# Designing a minibinder for an SCP2 domain protein

The target is an SCP2 sterol-binding domain-containing protein from unclassified Caldilineaceae.

Target sequence: MKSTTVHPVVLRLQATFQRLQEETKAMQAFGASGLVVRVRLEGHDQEILVDGRLQEVFWDPRPGRADLELHLPADLLHRILMEEASFRKSFMNGDIRSQGNVFRAMPFADLLQAARSIYQDLDARAP

Starting binder sequence: NNNAGKTPKELEKEREDLLEAIPFARFFIPPLEAAAGKESEEEKRERLRQIRDGFAYLEEALRKLAAL

Predicted structure:
Amino acid sequence: MKSTTVHPVVLRLQATFQRLQEETKAMQAFGASGLVVRVRLEGHDQEILVDGRLQEVFWDPRPGRADLELHLPADLLHRILMEEASFRKSFMNGDIRSQGNVFRAMPFADLLQAARSIYQDLDARAP
Amino acid sequence: NNNAGKTPKELEKEREDLLEAIPFARFFIPPLEAAAGKESEEEKRERLRQIRDGFAYLEEALRKLAAL
Repeated sequence: MKSTTVHPVVLRLQATFQRLQEETKAMQAFGASGLVVRVRLEGHDQEILVDGRLQEVFWDPRPGRADLELHLPADLLHRILMEEASFRKSFMNGDIRSQGNVFRAMPFADLLQAARSIYQDLDARAP
Repeated sequence: NNNAGKTPKELEKEREDLLEAIPFARFFIPPLEAAAGKESEEEKRERLRQIRDGFAYLEEALRKLAAL
């Protein structure tokens, strides 16, 4: 184990994206955008880098530029994936902050929406 | 038809989510015309790109709505 405990939402997302890449074409579809998206969870050291060019997700902090950086609370990301909050409304409300053109975030929103059934299927009680 | 296996409640939620794209695009699409004489070539290119991306986003949302 590294020096910090991984947030439960991040653990669930790791399993989600593993299945997403094994069972669907969603990561390949996101790759068509060519986007590299960095997600920073407010109040945590956690960074998630979703690299569309490599079609890979990196779960450790990484140096370098992303095309988009998104800042949001971990619990909001959970609620979006559980369909308890709207991604679009969260942008309009300012609960998700990004630099620049918000329409560049929409292929990532599509990726998250493709992931939601897998995320929901993974019971948080199952280790 | 990708609606197979979805409940009526799930389809209605998807419709509501897609309908949110309309006010979202209205809110974020920049003006079609810039204020006279106050825009660099780079700023113009970025504004036009944002407009294009916003209309493409709206078109895709409308296409998905029509398929429900």

All structures and effects described here come from computer prediction, and none has been confirmed by experiment.

1. The substitutions K13R, E16D, K44R and Q50V together are predicted to improve binding. On the binder's first helix, K13 only grazes target E83, whereas R13 packs against it and forms a salt bridge, despite lying near the like charge of target R116. Binder D17 also gains a salt bridge to R116. On the second helix, position 50 trades contact with target N101 for hydrophobic packing on target F103. Positions 16 and 44 make no lasting contact, so R13 and V50 are the likelier contributors. This variant becomes the parent, the design on which further substitutions are made.

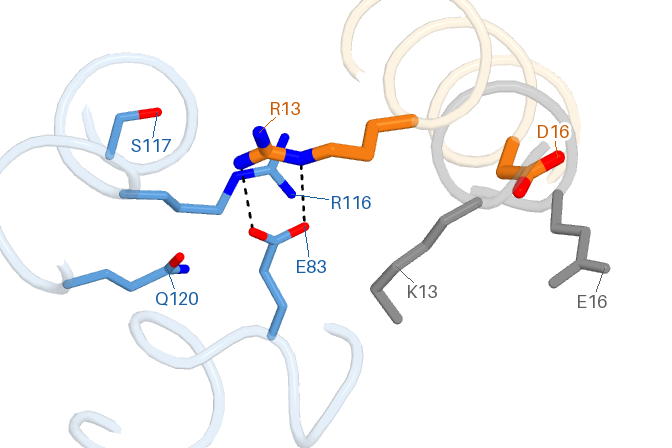
K13R and E16D are shown with target E83, R116, S117 and Q120, with old side chains in gray, new ones in orange and target residues in blue. Here and below, any dashes link polar atoms that lie close in one sampled model; the text goes by what most predictions agree on, which may be fewer bonds.

2. With R13Q, A21I, F24D and F27Y, computed binding goes down sharply, and the model cannot place the binder reliably. In the parent, F24 lies against target R88, F91, M92, V102, F103 and M106. Putting a charged aspartate into this largely hydrophobic patch is probably costly, although the loss of the R13 salt bridge and the other changes may contribute.

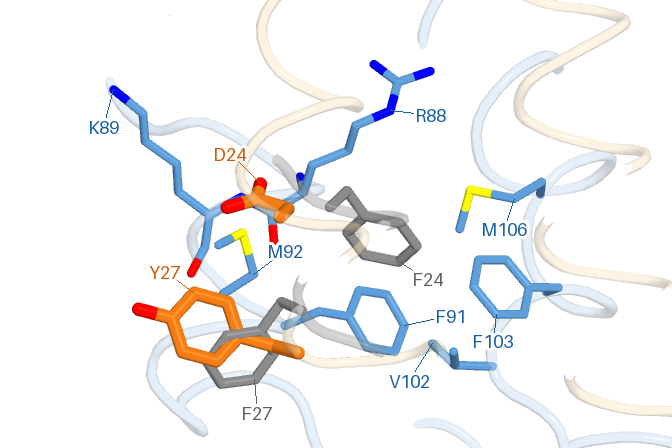
F24D and F27Y, overlaid on the parent's pose, appear with target R88, F91, M92 and F103.

3. Combining D17N, E20R, E46L and V50L is predicted to impair binding severely, leaving no dependable model of the complex. The parent's D17 pairs with target R116, while E20 hydrogen-bonds to target S86 and packs against R88 and K89. Removing two acids and adding an arginine plausibly sets the binder against this positively charged surface.

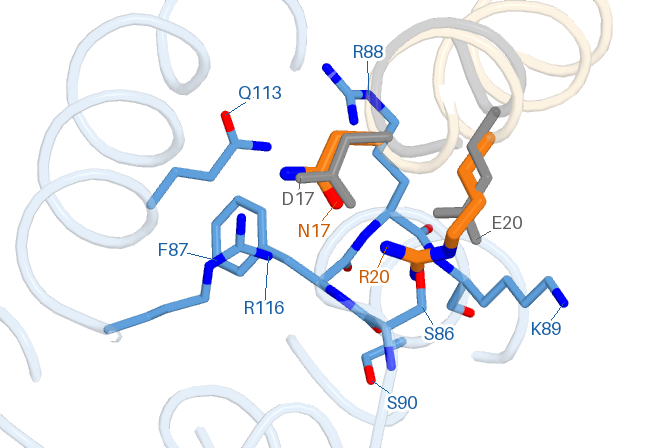
E20R and D17N are superimposed on the parent's pose near target S86, R88, K89 and R116.

4. P23V alone makes computed binding go up. The proline, in the binder's first helix, only brushes target M92. Valine packs against that methionine, and binder A21 now packs against target R88. Better hydrophobic contact may explain the gain, as may relief from proline's constraint on the backbone. V23 joins the parent.

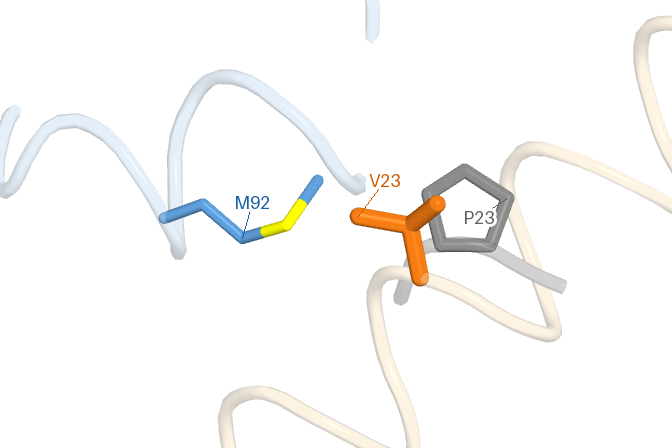
P23V is shown beside target M92.

5. Computed binding goes down steeply with D17I, F24L, V50L and Y57W, and the binder's position becomes uncertain. In the current parent, target R88 forms a salt bridge with binder D17 and a hydrogen bond with binder Y57. Isoleucine has no charge and tryptophan no hydroxyl to keep these interactions, while leucine offers less surface than F24. Any of these losses could matter.

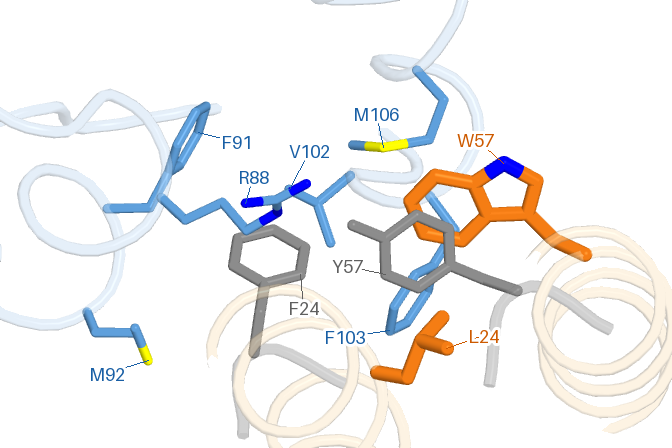
F24L and Y57W are placed on the parent's pose among target R88, F91, F103 and M106.

6. The set E20N, A21P, F24K and F27K is predicted to impair binding greatly, and no credible complex emerges. Lysines replace two rings that cover the target's hydrophobic patch, including F27 on target M92. Asparagine gives up the salt bridge from binder E20 to target R88, and proline may distort the helix. These liabilities cannot be separated here.

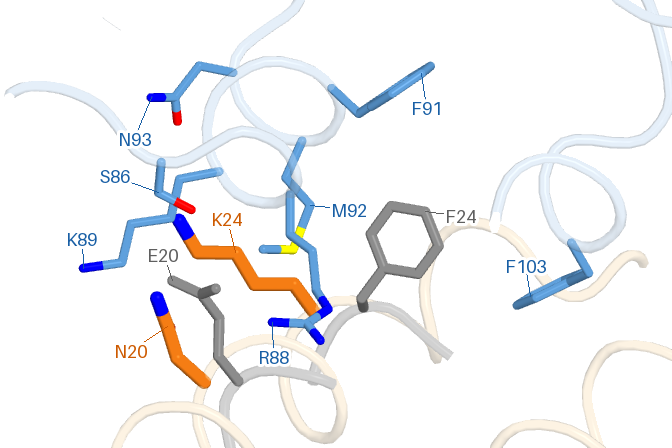
F24K and E20N, overlaid on the parent's pose, are drawn with target S86, R88, K89, F91 and M92.

7. A25L by itself sends computed binding far down, with no reliable placement of the binder. The parent's alanine, in the first helix, only just reaches target F103. A larger hydrophobic side chain might seem a way to extend that contact, but the result suggests there is too little room for leucine.

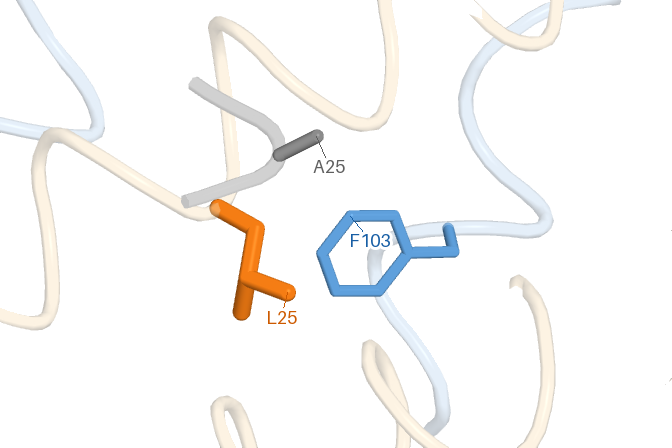
A25L is shown next to target F103.

8. A61S leaves computed binding essentially unchanged. Neither alanine nor serine at this second-helix position makes persistent contact with the target, so the added hydroxyl has no evident partner there. The substitution is not carried forward.

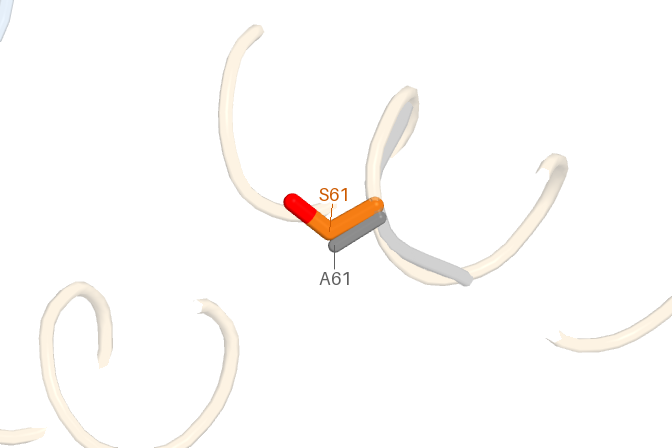
A61S is shown with no target residue near enough to draw.

9. Together, E20D, F24W, F27W and E46Q are predicted to impair binding heavily, and the model settles on no trustworthy arrangement. Aspartate keeps the charge of E20 but may fall short of target S86 and R88. The tryptophans remain aromatic but may be too bulky for the surface around target F91 and M92. Preserving chemical class is not enough in this round.

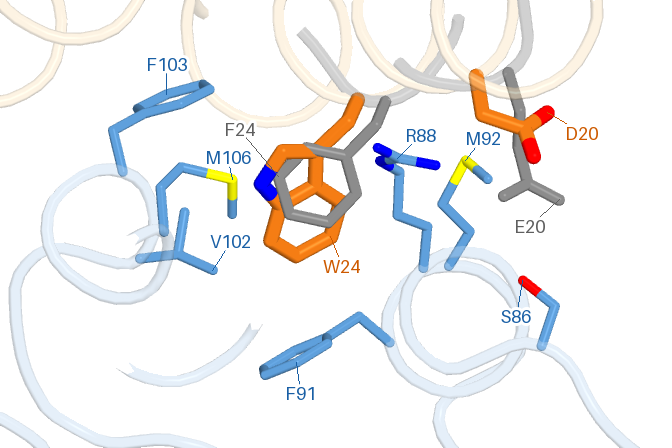
F24W and E20D are superimposed on the parent's pose with target S86, R88, F91, M92 and F103.

10. N3T, V23A, F27H and V50L produce little net change in computed binding. H27 packs on target M92 as the phenylalanine did, while A23 largely withdraws from it. L50 keeps contact with target N101 but loses F103, and position 3 has no regular contact. The peripheral positions appear tolerant, though gains and losses may cancel. The parent is retained.

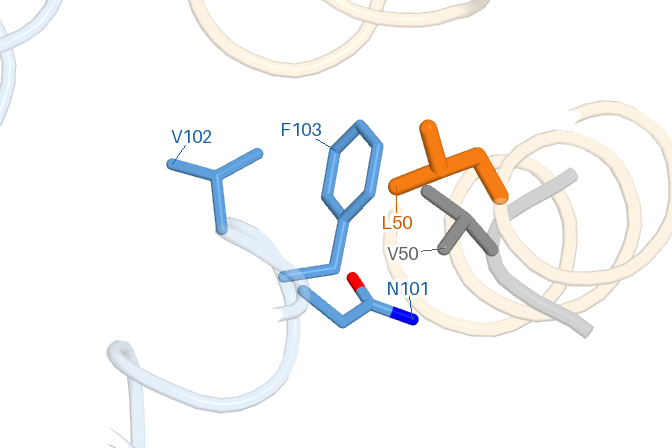
V50L is shown with target N101, V102 and F103.

11. With E20R, A25V, F28Y and G54R, computed binding goes down drastically and the binding geometry is unresolved. The parent's F28 packs against target F91, M92, V102 and F103, a nonpolar setting that may not suit a hydroxyl. Binder positions 25 and 54 both grow beside target F103, and R20 brings positive charge toward target R88. Crowding and repulsion are both plausible causes.

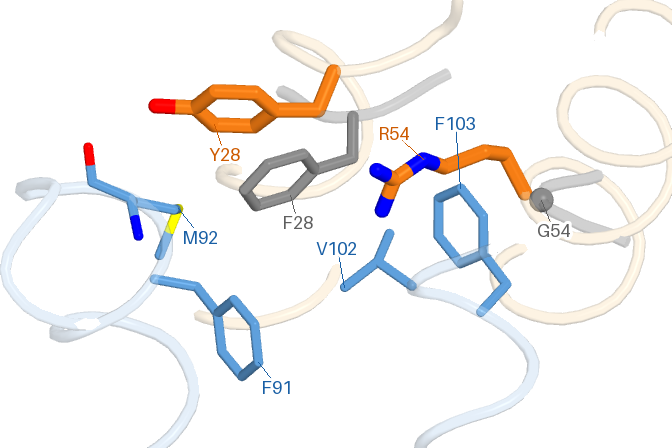
F28Y and G54R, laid onto the parent's pose, appear with target F91, M92, V102 and F103.

12. A large drop in computed binding follows A21S, A25L, F28W and I29R, again without a convincing complex. Arginine replaces a hydrophobic loop residue that packs on target F103, and tryptophan enlarges a ring already in contact with four target residues. Since A25L is predicted to be so damaging alone, this round says little about the other substitutions.

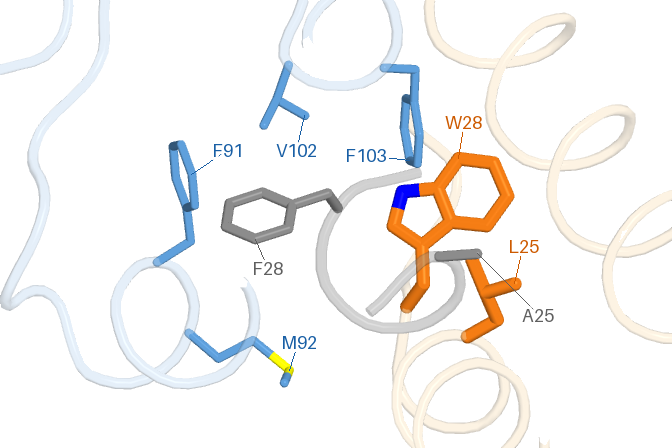
F28W and A25L are overlaid on the parent's pose beside target F91, M92, V102 and F103.

13. Computed binding holds about level with K9E, V23A, F27H and V50L. The charge reversal at binder position 9 involves no stable target contact. As in round 10, H27 stays on target M92 and A23 hardly reaches it, but here L50 packs on both target N101 and F103. The similar result suggests that V50L need not explain the losses in rounds 3 and 5. The parent stays.

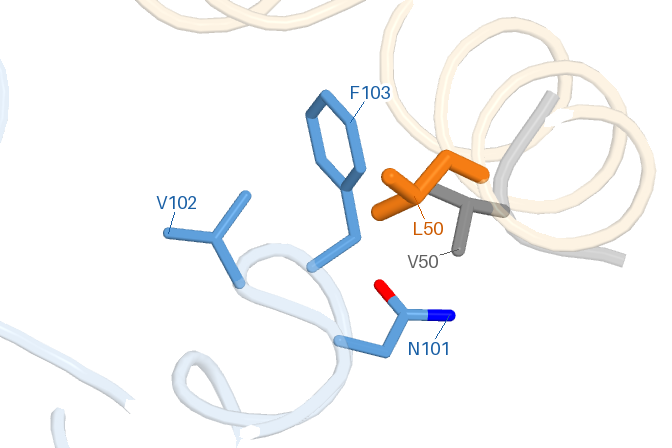
V50L is drawn against target N101, V102 and F103.

14. A21D, F24Y, A25S and F27W are predicted to impair binding markedly, and the binder cannot be positioned with confidence. Aspartate could in principle pair with target R88, on which A21 packs, but no net benefit appears. Hydroxyls at positions 24 and 25 may be poorly accommodated near target F103, and W27 may crowd target M92.

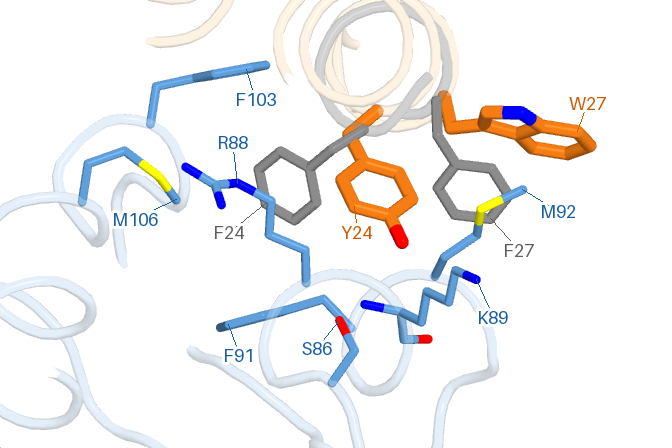
F24Y and F27W are shown with target R88, F91, M92, F103 and M106.

15. Computed binding goes down substantially with D17W, A25F, F27L and R49Q, which yield no well-defined complex. Tryptophan cannot replace the salt bridge from binder D17 to target R88. Phenylalanine at position 25 is also larger than the leucine of round 7, so crowding near target F103 is a reasonable suspicion.

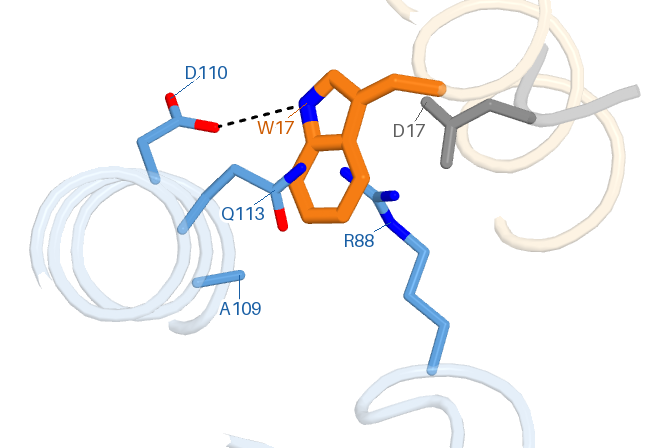
D17W is shown with target R88, A109, D110 and Q113.

16. The single substitution G54I is predicted to impair binding. Glycine, in the binder's second helix, scarcely contacts target F103, whereas isoleucine packs on it. Binder E20 also gains a salt bridge to target K89. However, binder I29 and V50 lose their packing on F103, and F28 loses target M92. The new side chain seems to act as a wedge, displacing more useful contacts than it supplies, and G54 is kept.

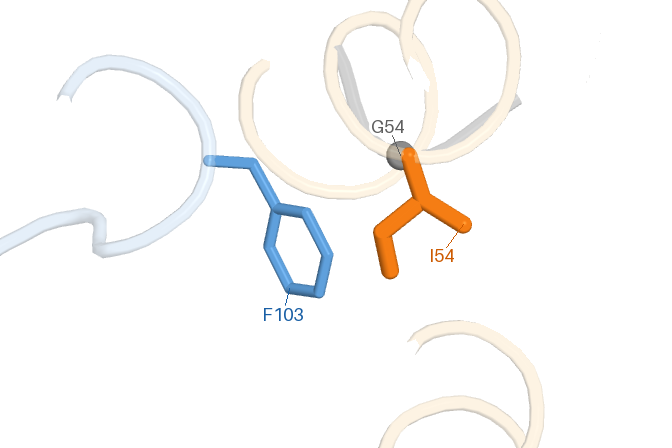
G54I is shown beside target F103.

17. With A4E, V50F, L62Q and K64E, computed binding goes up. V50 packs on target N101 and F103, while the broader ring of F50 covers G100, N101, V102 and F103. Binder A25 now packs on F103 as well, without growing. The other three positions make no sustained target contact, so V50F is the likeliest source of the gain, although it is not tested alone. All four substitutions are kept.

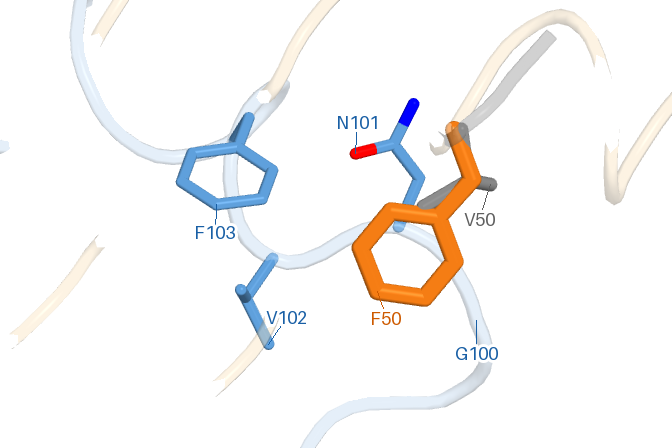
V50F is shown with target G100, N101, V102 and F103.

The design from round 17 is the best overall. Its predicted binding is far better than that of the starting design, and its interface is modelled with confidence. It carries A4E, K13R, E16D, P23V, K44R, Q50F, L62Q and K64E.

Final binder sequence: NNNEGKTPKELERERDDLLEAIVFARFFIPPLEAAAGKESEEERRERLRFIRDGFAYLEEAQRELAAL

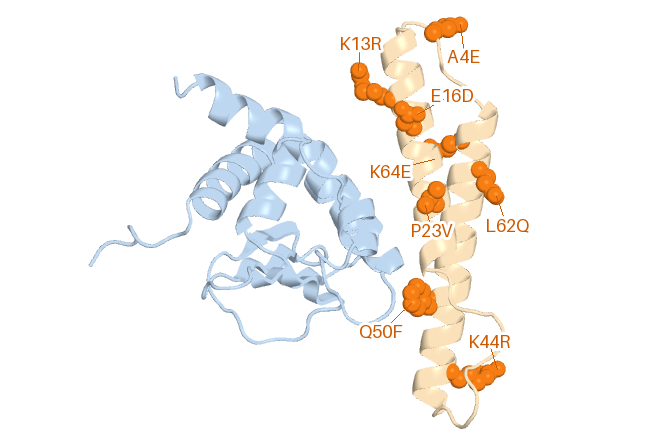
The final complex shows the target in pale blue, the binder in pale orange and side chains that differ from the start as orange spheres.

The predictions favor a binder that covers the target's hydrophobic patch of F91, M92, V102, F103 and M106 with phenylalanines at binder positions 24 and 28. Binder I29 adds packing on target F103, and F50 extends the contact over target G100 to F103. Binder F27 covers target M92, where histidine also seems tolerated, and valine is preferred to proline at position 23.

Around this patch, the favored design meets target R88 with acidic D17 and E20 and the hydroxyl of Y57. Binder E20 also hydrogen-bonds to target S86, and binder D53 to target N101. The case for keeping these polar residues and the central rings rests on their contacts and, where they are changed, on combined substitutions.

The clearest warnings come from single substitutions, which favor keeping binder A25 and G54 small beside target F103. More tentatively, the predictions argue against charged, hydroxyl-bearing or oversized side chains at positions 24 and 28, and against positive charge facing target R88 and K89.